# Side-chain swaps in a nanobody against a DUF1795 protein

## The starting design

The starting design was a 114-residue nanobody modelled against a DUF1795 domain-containing protein from an unclassified Methylophilus.

Target sequence: MTPQITRLIYRYQGASVPPPYHRSFALTVDAERIHLIITSYDETLADVEQEPAADIMLQLTQWIQDYHLVAMPRQAIRPALSADTGAGIHSLMLYAGQQKIMDASTAKHTDSTTAILTGDVESFARQLTQCVEHYETYMHTP

Starting nanobody: QVQLVETGGGLVQPGGSLRLSCTASGFTFSSFLMTWYRQAPGKQRELVAVIGRDGSYTNYTDSVRGRFTISRDNTKNMVYLQMNSLKPEDTAVYYCNVLLSTSWGQGTQVTVSS

The two are predicted to dock like this:
């Protein structure tokens, strides 16, 4: 029906705040593993793996549609757009086999040619991270 | 097997209008987001519009917002793109698709020229 997504890479970079409160994470999901890396600036706070549910990739495809996650074309970057601060940056990459089928972020200040990630990104991230052991512990422990 | 057939393209003058149609089959149409993309010569295919499963959610690339309207009819497995106030930069082959699909139809050519 829809393409078979074989790998999802989700990244969150927290807004610049004083240590020890800064958090970023990278989450890689395929049919065989979930890999979570949590950092605070240059410090790795967690680097863990777990086995996913058997239908994880189908579930991710459904959630992408439920939360309307869409990569919209990015216009040329202007300095005024790059001044947007105070919010974390979310990014999403999706693969079907070796083919990258989405590469988008909420960043407004990048000169990247990557697309703008739109939709209810924060609700998607909450749904996604509920599948991930230790996420709450490492993200909230100063 | 996902099949997508785009129709309704043509040659129009700047400021003109066209309505594109897409017939979709091979999947449960009402369960998926539908999209329109376009590809101009020498450029990468880009998303133009997206519509949610029941039609209540829509979004557009900035260059077409306010001029193009995406719609769907789940009883006919059809998705449409109403294109108004056409500009020469809208010249492209237009494709519909299911969100995240890597399979494409032949598309329909839109040419905006004075």
């Amino acid at each position: 029906m829809t393409p078979q997504i074989t790998r999802l890479i989700y990244r969150y970079q927290g807004a610049s705040v004083p240590p020890p409160y800064h958090r970023s994470f990278a989450l890689t999901v395929d049919a065989e593993r979930i890999h979570l890396i949590i950092t605070s600036y240059d410090e790795t706070l967690a680097d863990v793996e777990q086995e996913p549910a058997a239908d994880i990739m189908l579930q991710l495809t459904q959630w992408i549609q439920d939360y309307h996650l869409v990569a919209m074309p990015r216009q040329a970057i202007r300095p005024a757009l790059s001044a947007d601060t105070g919010a974390g940056i979310h990014s999403l990459m999706l693969y079907a086999g070796q083919q990258k089928i989405m590469d988008a972020s909420t960043a407004k200040h990048t000169d990247s040619t990557t697309a703008i990630l739109t939709g209810d990104v924060e609700s998607f991230a909450r749904q996604l991270t509920q599948c991930v052991e230790h996420y709450e512990t490492y993200m909230h422990t100063p | 097997q996902v099949q997508l057939v785009e129709t309704g393209g043509g040659l129009v003058q700047p400021g003109g209008s066209l309505r594109l149609s897409c017939t979709a089959s091979g999947f449960t149409f009402s369960s998926f987001l539908m999209t329109w993309y376009r590809q101009a010569p020498g450029k990468q295919r880009e998303l133009v519009a997206v519509i949610g499963r029941d039609g209540s959610y829509t979004n557009y690339t900035d260059s077409v917002r306010g001029r193009f309207t995406i719609s769907r009819d789940n009883t006919k497995n059809m998705v449409y793109l109403q294109m108004n106030s056409l500009k020469p930069e809208d010249t492209a082959v237009y494709y519909c698709n299911v969100l995240l699909s890597t399979s494409w139809g032949q598309g329909t050519q839109v040419t905006v020229s004075s």

Residues are numbered sequentially along each chain, without an antibody numbering scheme. Structures and binding changes alike were computed by a model judging each interface, and none was measured.

All three of the nanobody's binding loops met the target. In CDR1, Phe32 rested on target Thr2 and Gln65, while Leu33 lay against Gln65 and His68 and made a backbone hydrogen bond to Gln65. In CDR2, Val50 covered target Val70, Arg53 formed a salt bridge with Asp66, and Tyr57 leaned on His68. In CDR3, Leu100 and Thr102 met target Ile101 and Gln99. Framework residues Leu47 and Thr61 added contacts with target Met72 and Pro73.

Each variant carried one swap and was compared with the running best, initially this design.

## Leucine 99 to serine

Changing leucine 99 to serine in CDR3 left predicted affinity about the same, and the starting design stayed. The leucine had only grazed target Pro3, Ile64, Gln65, Leu69 and Val70, whereas the serine hydrogen-bonded to Gln65. One polar contact may have offset the loss of several faint ones.

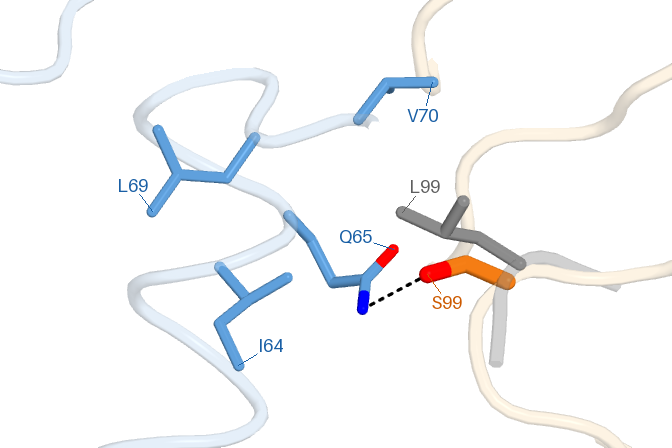
Leucine 99 to serine beside target Ile64, Gln65, Leu69 and Val70, with the old side chain gray, the new one orange and target residues blue. In every panel, a dashed line is a polar contact in that particular model; the text follows the consensus of the predictions, so the two can differ.

## Valine 50 to asparagine

Swapping valine 50 to asparagine in CDR2 was predicted to impair binding severely. Valine had sat against target Val70, which the asparagine scarcely reached. The pose shifted: binder Gly26 gained a backbone hydrogen bond to target Thr2, but Leu33 stopped packing against target Gln65 and binder Thr61 left target Pro73. A polar amide was probably a poor partner for a hydrocarbon side chain.

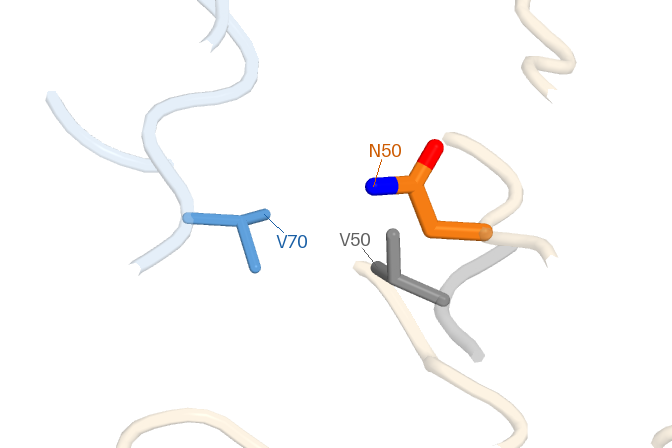
Valine 50 to asparagine, with target Val70.

## Tyrosine 57 to glutamate

The variant with tyrosine 57 to glutamate, in CDR2, was predicted to bind far worse. The tyrosine had rested on target His68, and with glutamate the model found no reliable arrangement of the complex. A flexible, charged side chain presumably could not replace the ring's broad surface.

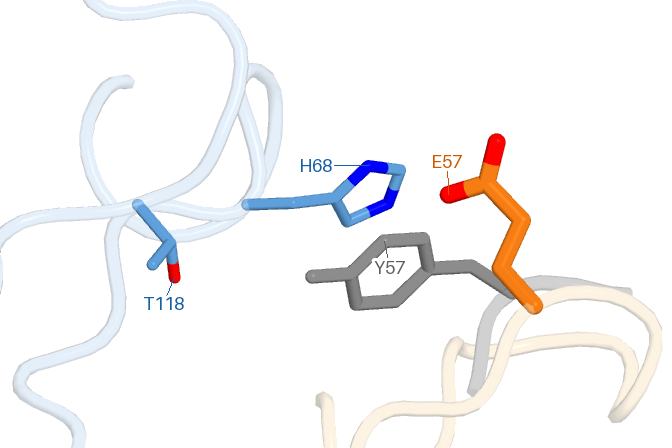
Tyrosine 57 to glutamate, with target His68 and Thr118.

## Tyrosine 57 to alanine

Predicted affinity also decreased sharply on changing tyrosine 57 to alanine. Again the nanobody could not be placed with confidence. Because alanine is uncharged, the result suggested that losing the ring against target His68 was costly even without an added charge.

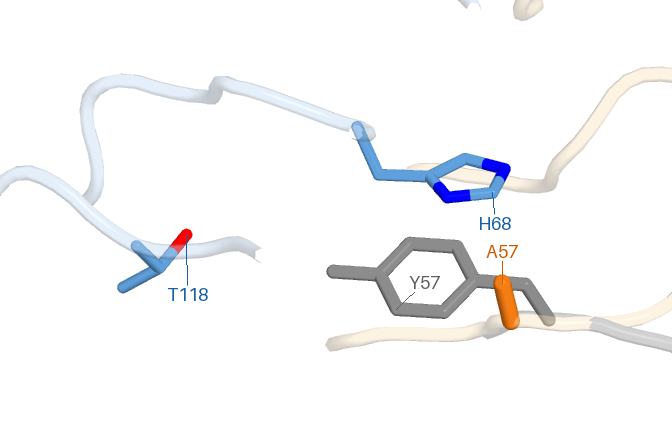
Tyrosine 57 to alanine, with target His68 and Thr118.

## Leucine 33 to phenylalanine

Changing leucine 33 to phenylalanine in CDR1 was predicted to impair binding. The ring kept leucine's contacts with target Gln65 and His68, and the backbone hydrogen bond survived. However, the neighboring binder Phe32 lost its packing against Gln65, so the bulkier residue may have disturbed the loop's fit.

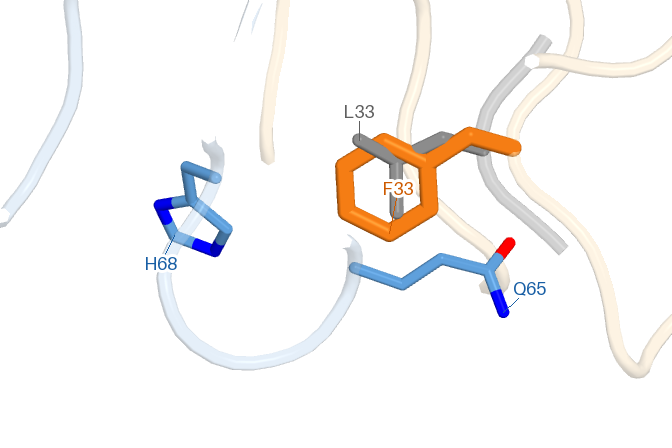
Leucine 33 to phenylalanine, with target Gln65 and His68.

## Serine 101 to glycine

With serine 101 to glycine in CDR3, predicted affinity increased, and this variant became the running best. Both residues merely brushed target Pro3, and binder Thr102 lost its contact with target Gln99, so the contacts did not explain the gain. Glycine permits backbone angles that other residues disfavor and may have eased the loop's conformation.

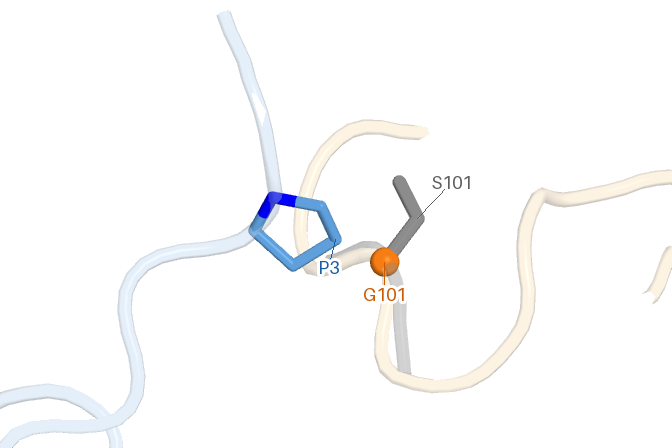
Serine 101 to glycine, with target Pro3.

## Tyrosine 57 to glycine

On the Gly101 background, tyrosine 57 to glycine was far inferior by the score. The glycine made only marginal contact with target His68, where the tyrosine had packed. Glutamate, alanine and glycine all lack an aromatic ring, the likeliest common cause of their losses.

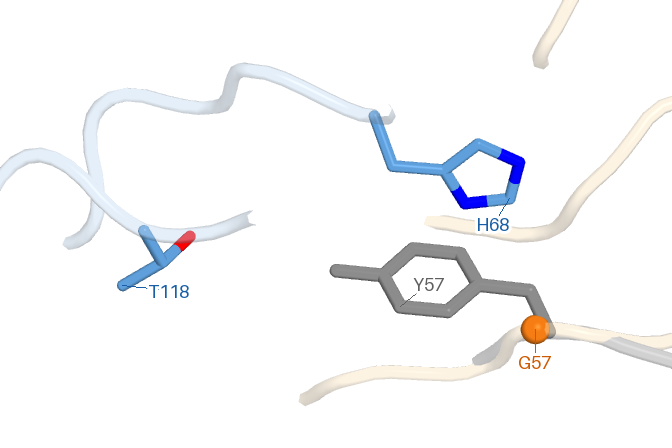
Tyrosine 57 to glycine, with target His68 and Thr118.

## Leucine 99 to phenylalanine

Swapping leucine 99 to phenylalanine made little difference to predicted binding and was not kept. Where leucine had been loosely placed, the ring settled against target Ile64, Gln65, Val70 and Met102. Meanwhile, binder Phe32 lost its contacts with target Pro3 and Gln65. Packing gained in one loop was apparently paid for in another.

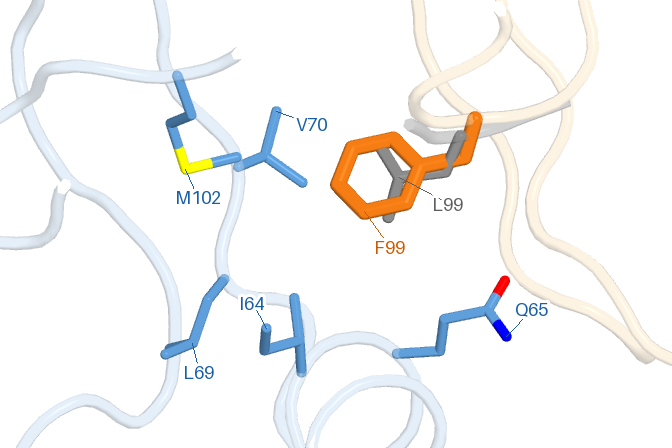
Leucine 99 to phenylalanine, with target Ile64, Gln65, Leu69, Val70 and Met102.

## Phenylalanine 32 to tyrosine

The variant with phenylalanine 32 to tyrosine, in CDR1, was predicted to bind about as well as the running best, which stayed. Phenylalanine had lain against target Thr2, Pro3 and Gln65, and tyrosine kept only Thr2 and Gln65. Its added hydroxyl seemed tolerated but found no hydrogen-bond partner on the target.

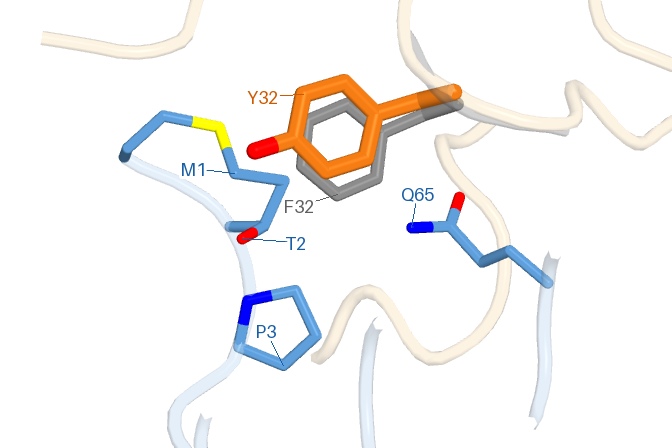
Phenylalanine 32 to tyrosine, with target Met1, Thr2, Pro3 and Gln65.

## Valine 50 to methionine

Changing valine 50 to methionine caused a large decrease in predicted affinity. The model no longer gave a dependable complex in place of the one with valine against target Val70. Methionine is hydrophobic but long and flexible. Together with the asparagine result, this suggested that the site needed valine's compact shape as well as its nonpolar character.

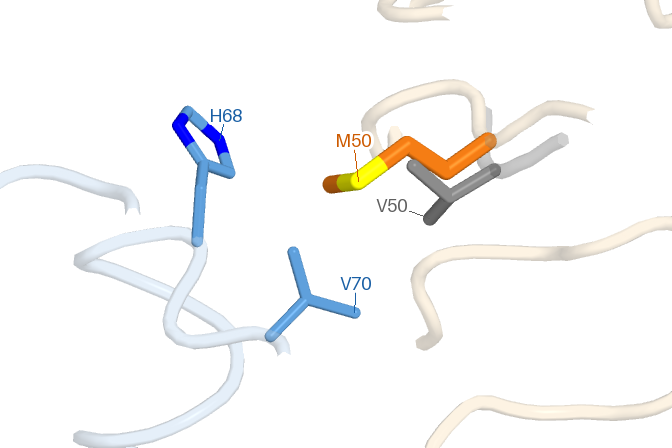
Valine 50 to methionine, with target His68 and Val70.

## Asparagine 59 to lysine

Predicted binding held roughly level with asparagine 59 to lysine in CDR2, and the swap was set aside. The asparagine had lightly touched target Met72 and Thr118, and the longer lysine packed against both. It formed no salt bridge, and the extra contact may have been offset by the cost of restraining a flexible side chain.

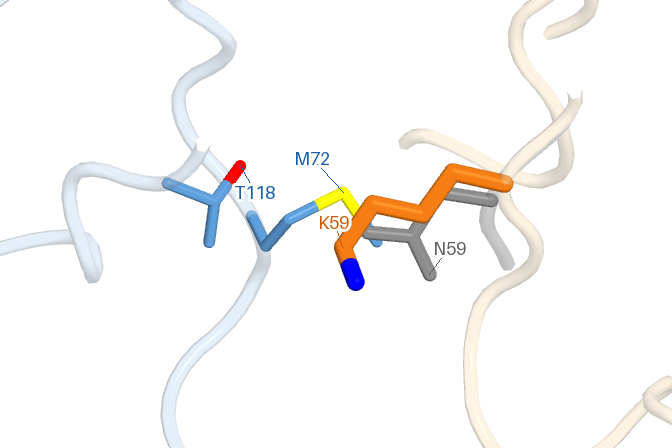
Asparagine 59 to lysine, with target Met72 and Thr118.

## Phenylalanine 32 to tryptophan

Swapping phenylalanine 32 to tryptophan was predicted to improve binding, and Trp32 joined Gly101 in the running best. Tryptophan retained the contacts with target Thr2, Pro3 and Gln65 and also reached target Thr61. Binder Phe27 gained a contact with Thr2 as well. The double ring probably spanned the target's N-terminal loop and nearby helix more fully than phenylalanine or tyrosine could.

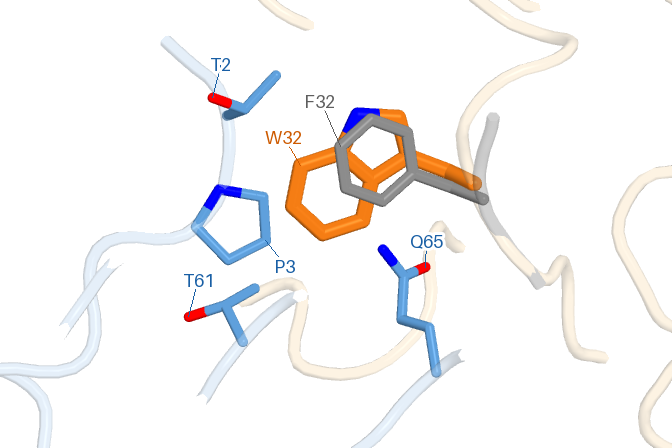
Phenylalanine 32 to tryptophan, with target Thr2, Pro3, Thr61 and Gln65.

## Leucine 33 to glutamine

The variant with leucine 33 to glutamine was predicted to bind worse. Glutamine preserved the packing and backbone hydrogen bond to target Gln65, but exchanged packing on His68 for a hydrogen bond. Binder Leu47 also gained a contact with target Val70. The new bond may not have repaid the cost of removing water from an amide. With phenylalanine also inferior, the position seemed to suit a medium-sized aliphatic residue.

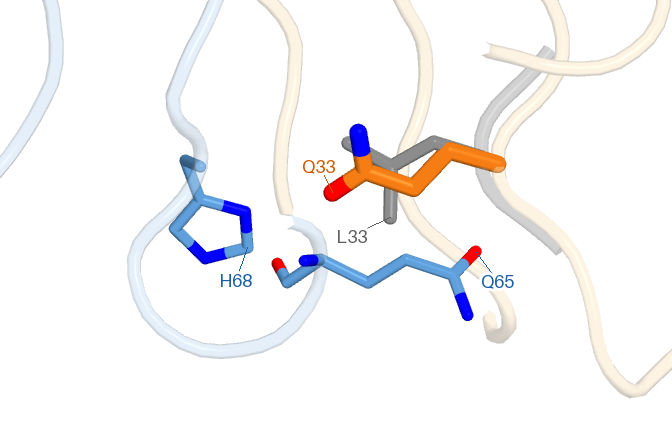
Leucine 33 to glutamine, with target Gln65 and His68.

## Glycine 52 to aspartate

Changing glycine 52 to aspartate in CDR2 increased predicted affinity, and the swap was carried forward with Trp32 and Gly101. Glycine had made no lasting target contact, whereas aspartate both hydrogen-bonded to His68 and packed against it. Binder Glu46, Leu47 and Leu99 gained contacts with target Pro73, Val70 and Gln65, respectively, while Phe27 left target Thr2. A carboxylate is a good acceptor for a histidine NH. Unlike Gln33, it added this bond without giving up existing packing on His68, which may explain the different outcome.

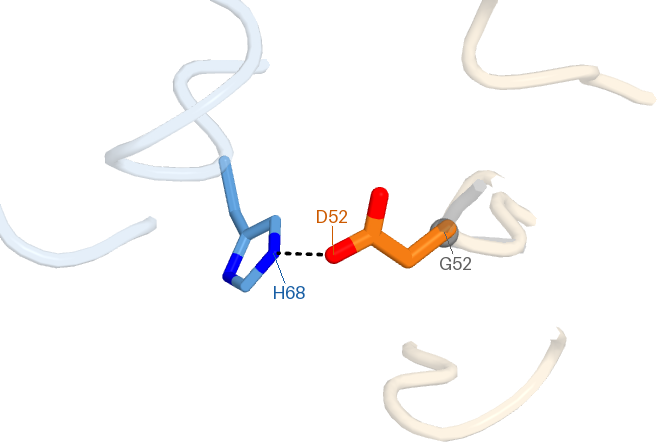
Glycine 52 to aspartate, with target His68.

## Valine 98 to isoleucine

The swap of valine 98 to isoleucine in CDR3 was essentially level by the score and was not adopted. Both branched, nonpolar side chains rested on target Pro3, and the extra carbon reached no new partner.

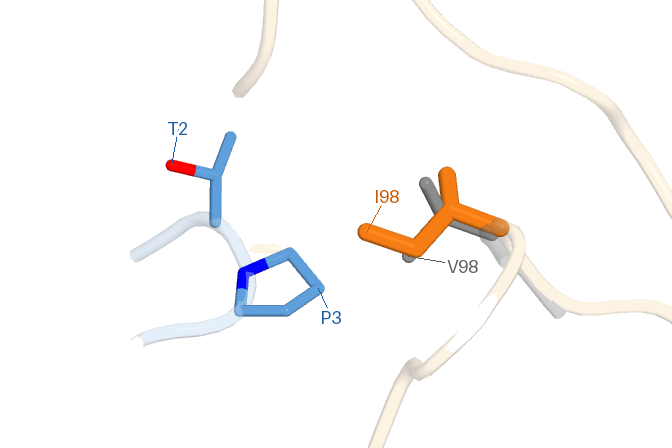
Valine 98 to isoleucine, with target Thr2 and Pro3.

## Serine 31 to asparagine

Changing serine 31 to asparagine in CDR1 left predicted affinity nearly unchanged, so serine remained. Both residues hydrogen-bonded to target Gln65 through the backbone, which probably made the side chain's identity less important.

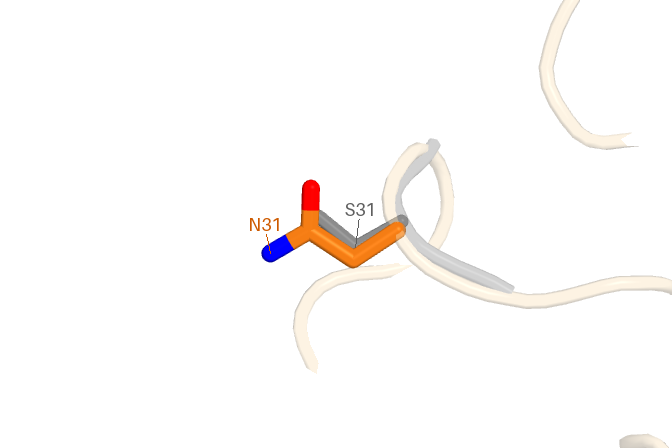
Serine 31 to asparagine, with no target residue near enough to be drawn.

## The final design

The best design overall combined serine 101 to glycine, phenylalanine 32 to tryptophan and glycine 52 to aspartate. It was predicted to bind far better than the start, and its interface was modelled with confidence.

Final nanobody: QVQLVETGGGLVQPGGSLRLSCTASGFTFSSWLMTWYRQAPGKQRELVAVIDRDGSYTNYTDSVRGRFTISRDNTKNMVYLQMNSLKPEDTAVYYCNVLLGTSWGQGTQVTVSS

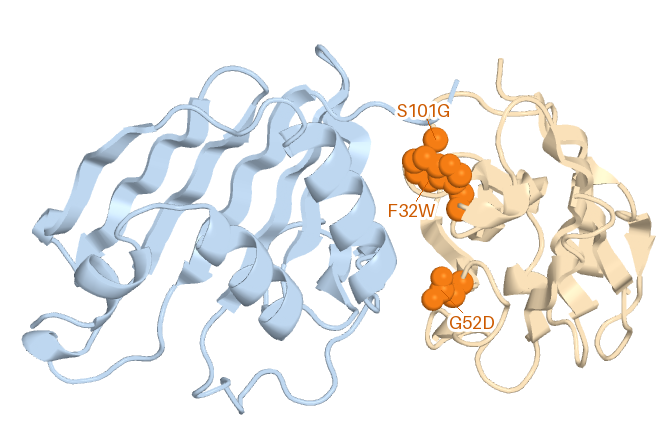
The whole final complex, with the target pale blue, the nanobody pale orange and side chains differing from the start as orange spheres.

## What this target wants from a binder

The predictions favored an interface centered on target Gln65, His68 and Val70. Gln65 took backbone hydrogen bonds from binder positions 31 and 33, and a large aromatic, tryptophan, did best at position 32, reaching from that helix to target Thr2 and Pro3. His68 was best served by leucine at 33, tyrosine at 57 and a hydrogen-bonding aspartate at 52. Val70 called for a compact, nonpolar valine at 50.

In CDR3, glycine was preferred to serine at 101 for uncertain reasons, while positions 31, 59, 98 and 99 tolerated the swaps tried without predicted gain. The binder's Arg53 salt bridge to target Asp66, its Leu47 contacts with Val70 and Met72, and its Leu100 contacts with Pro3, Ile5, Ile64, Leu94 and Ile101 also supported the modelled interface, though these binder residues were never varied.

The predictions weighed most heavily against removing the ring at 57 or placing a polar or longer residue at 50, and less heavily against a bulkier or polar residue at 33.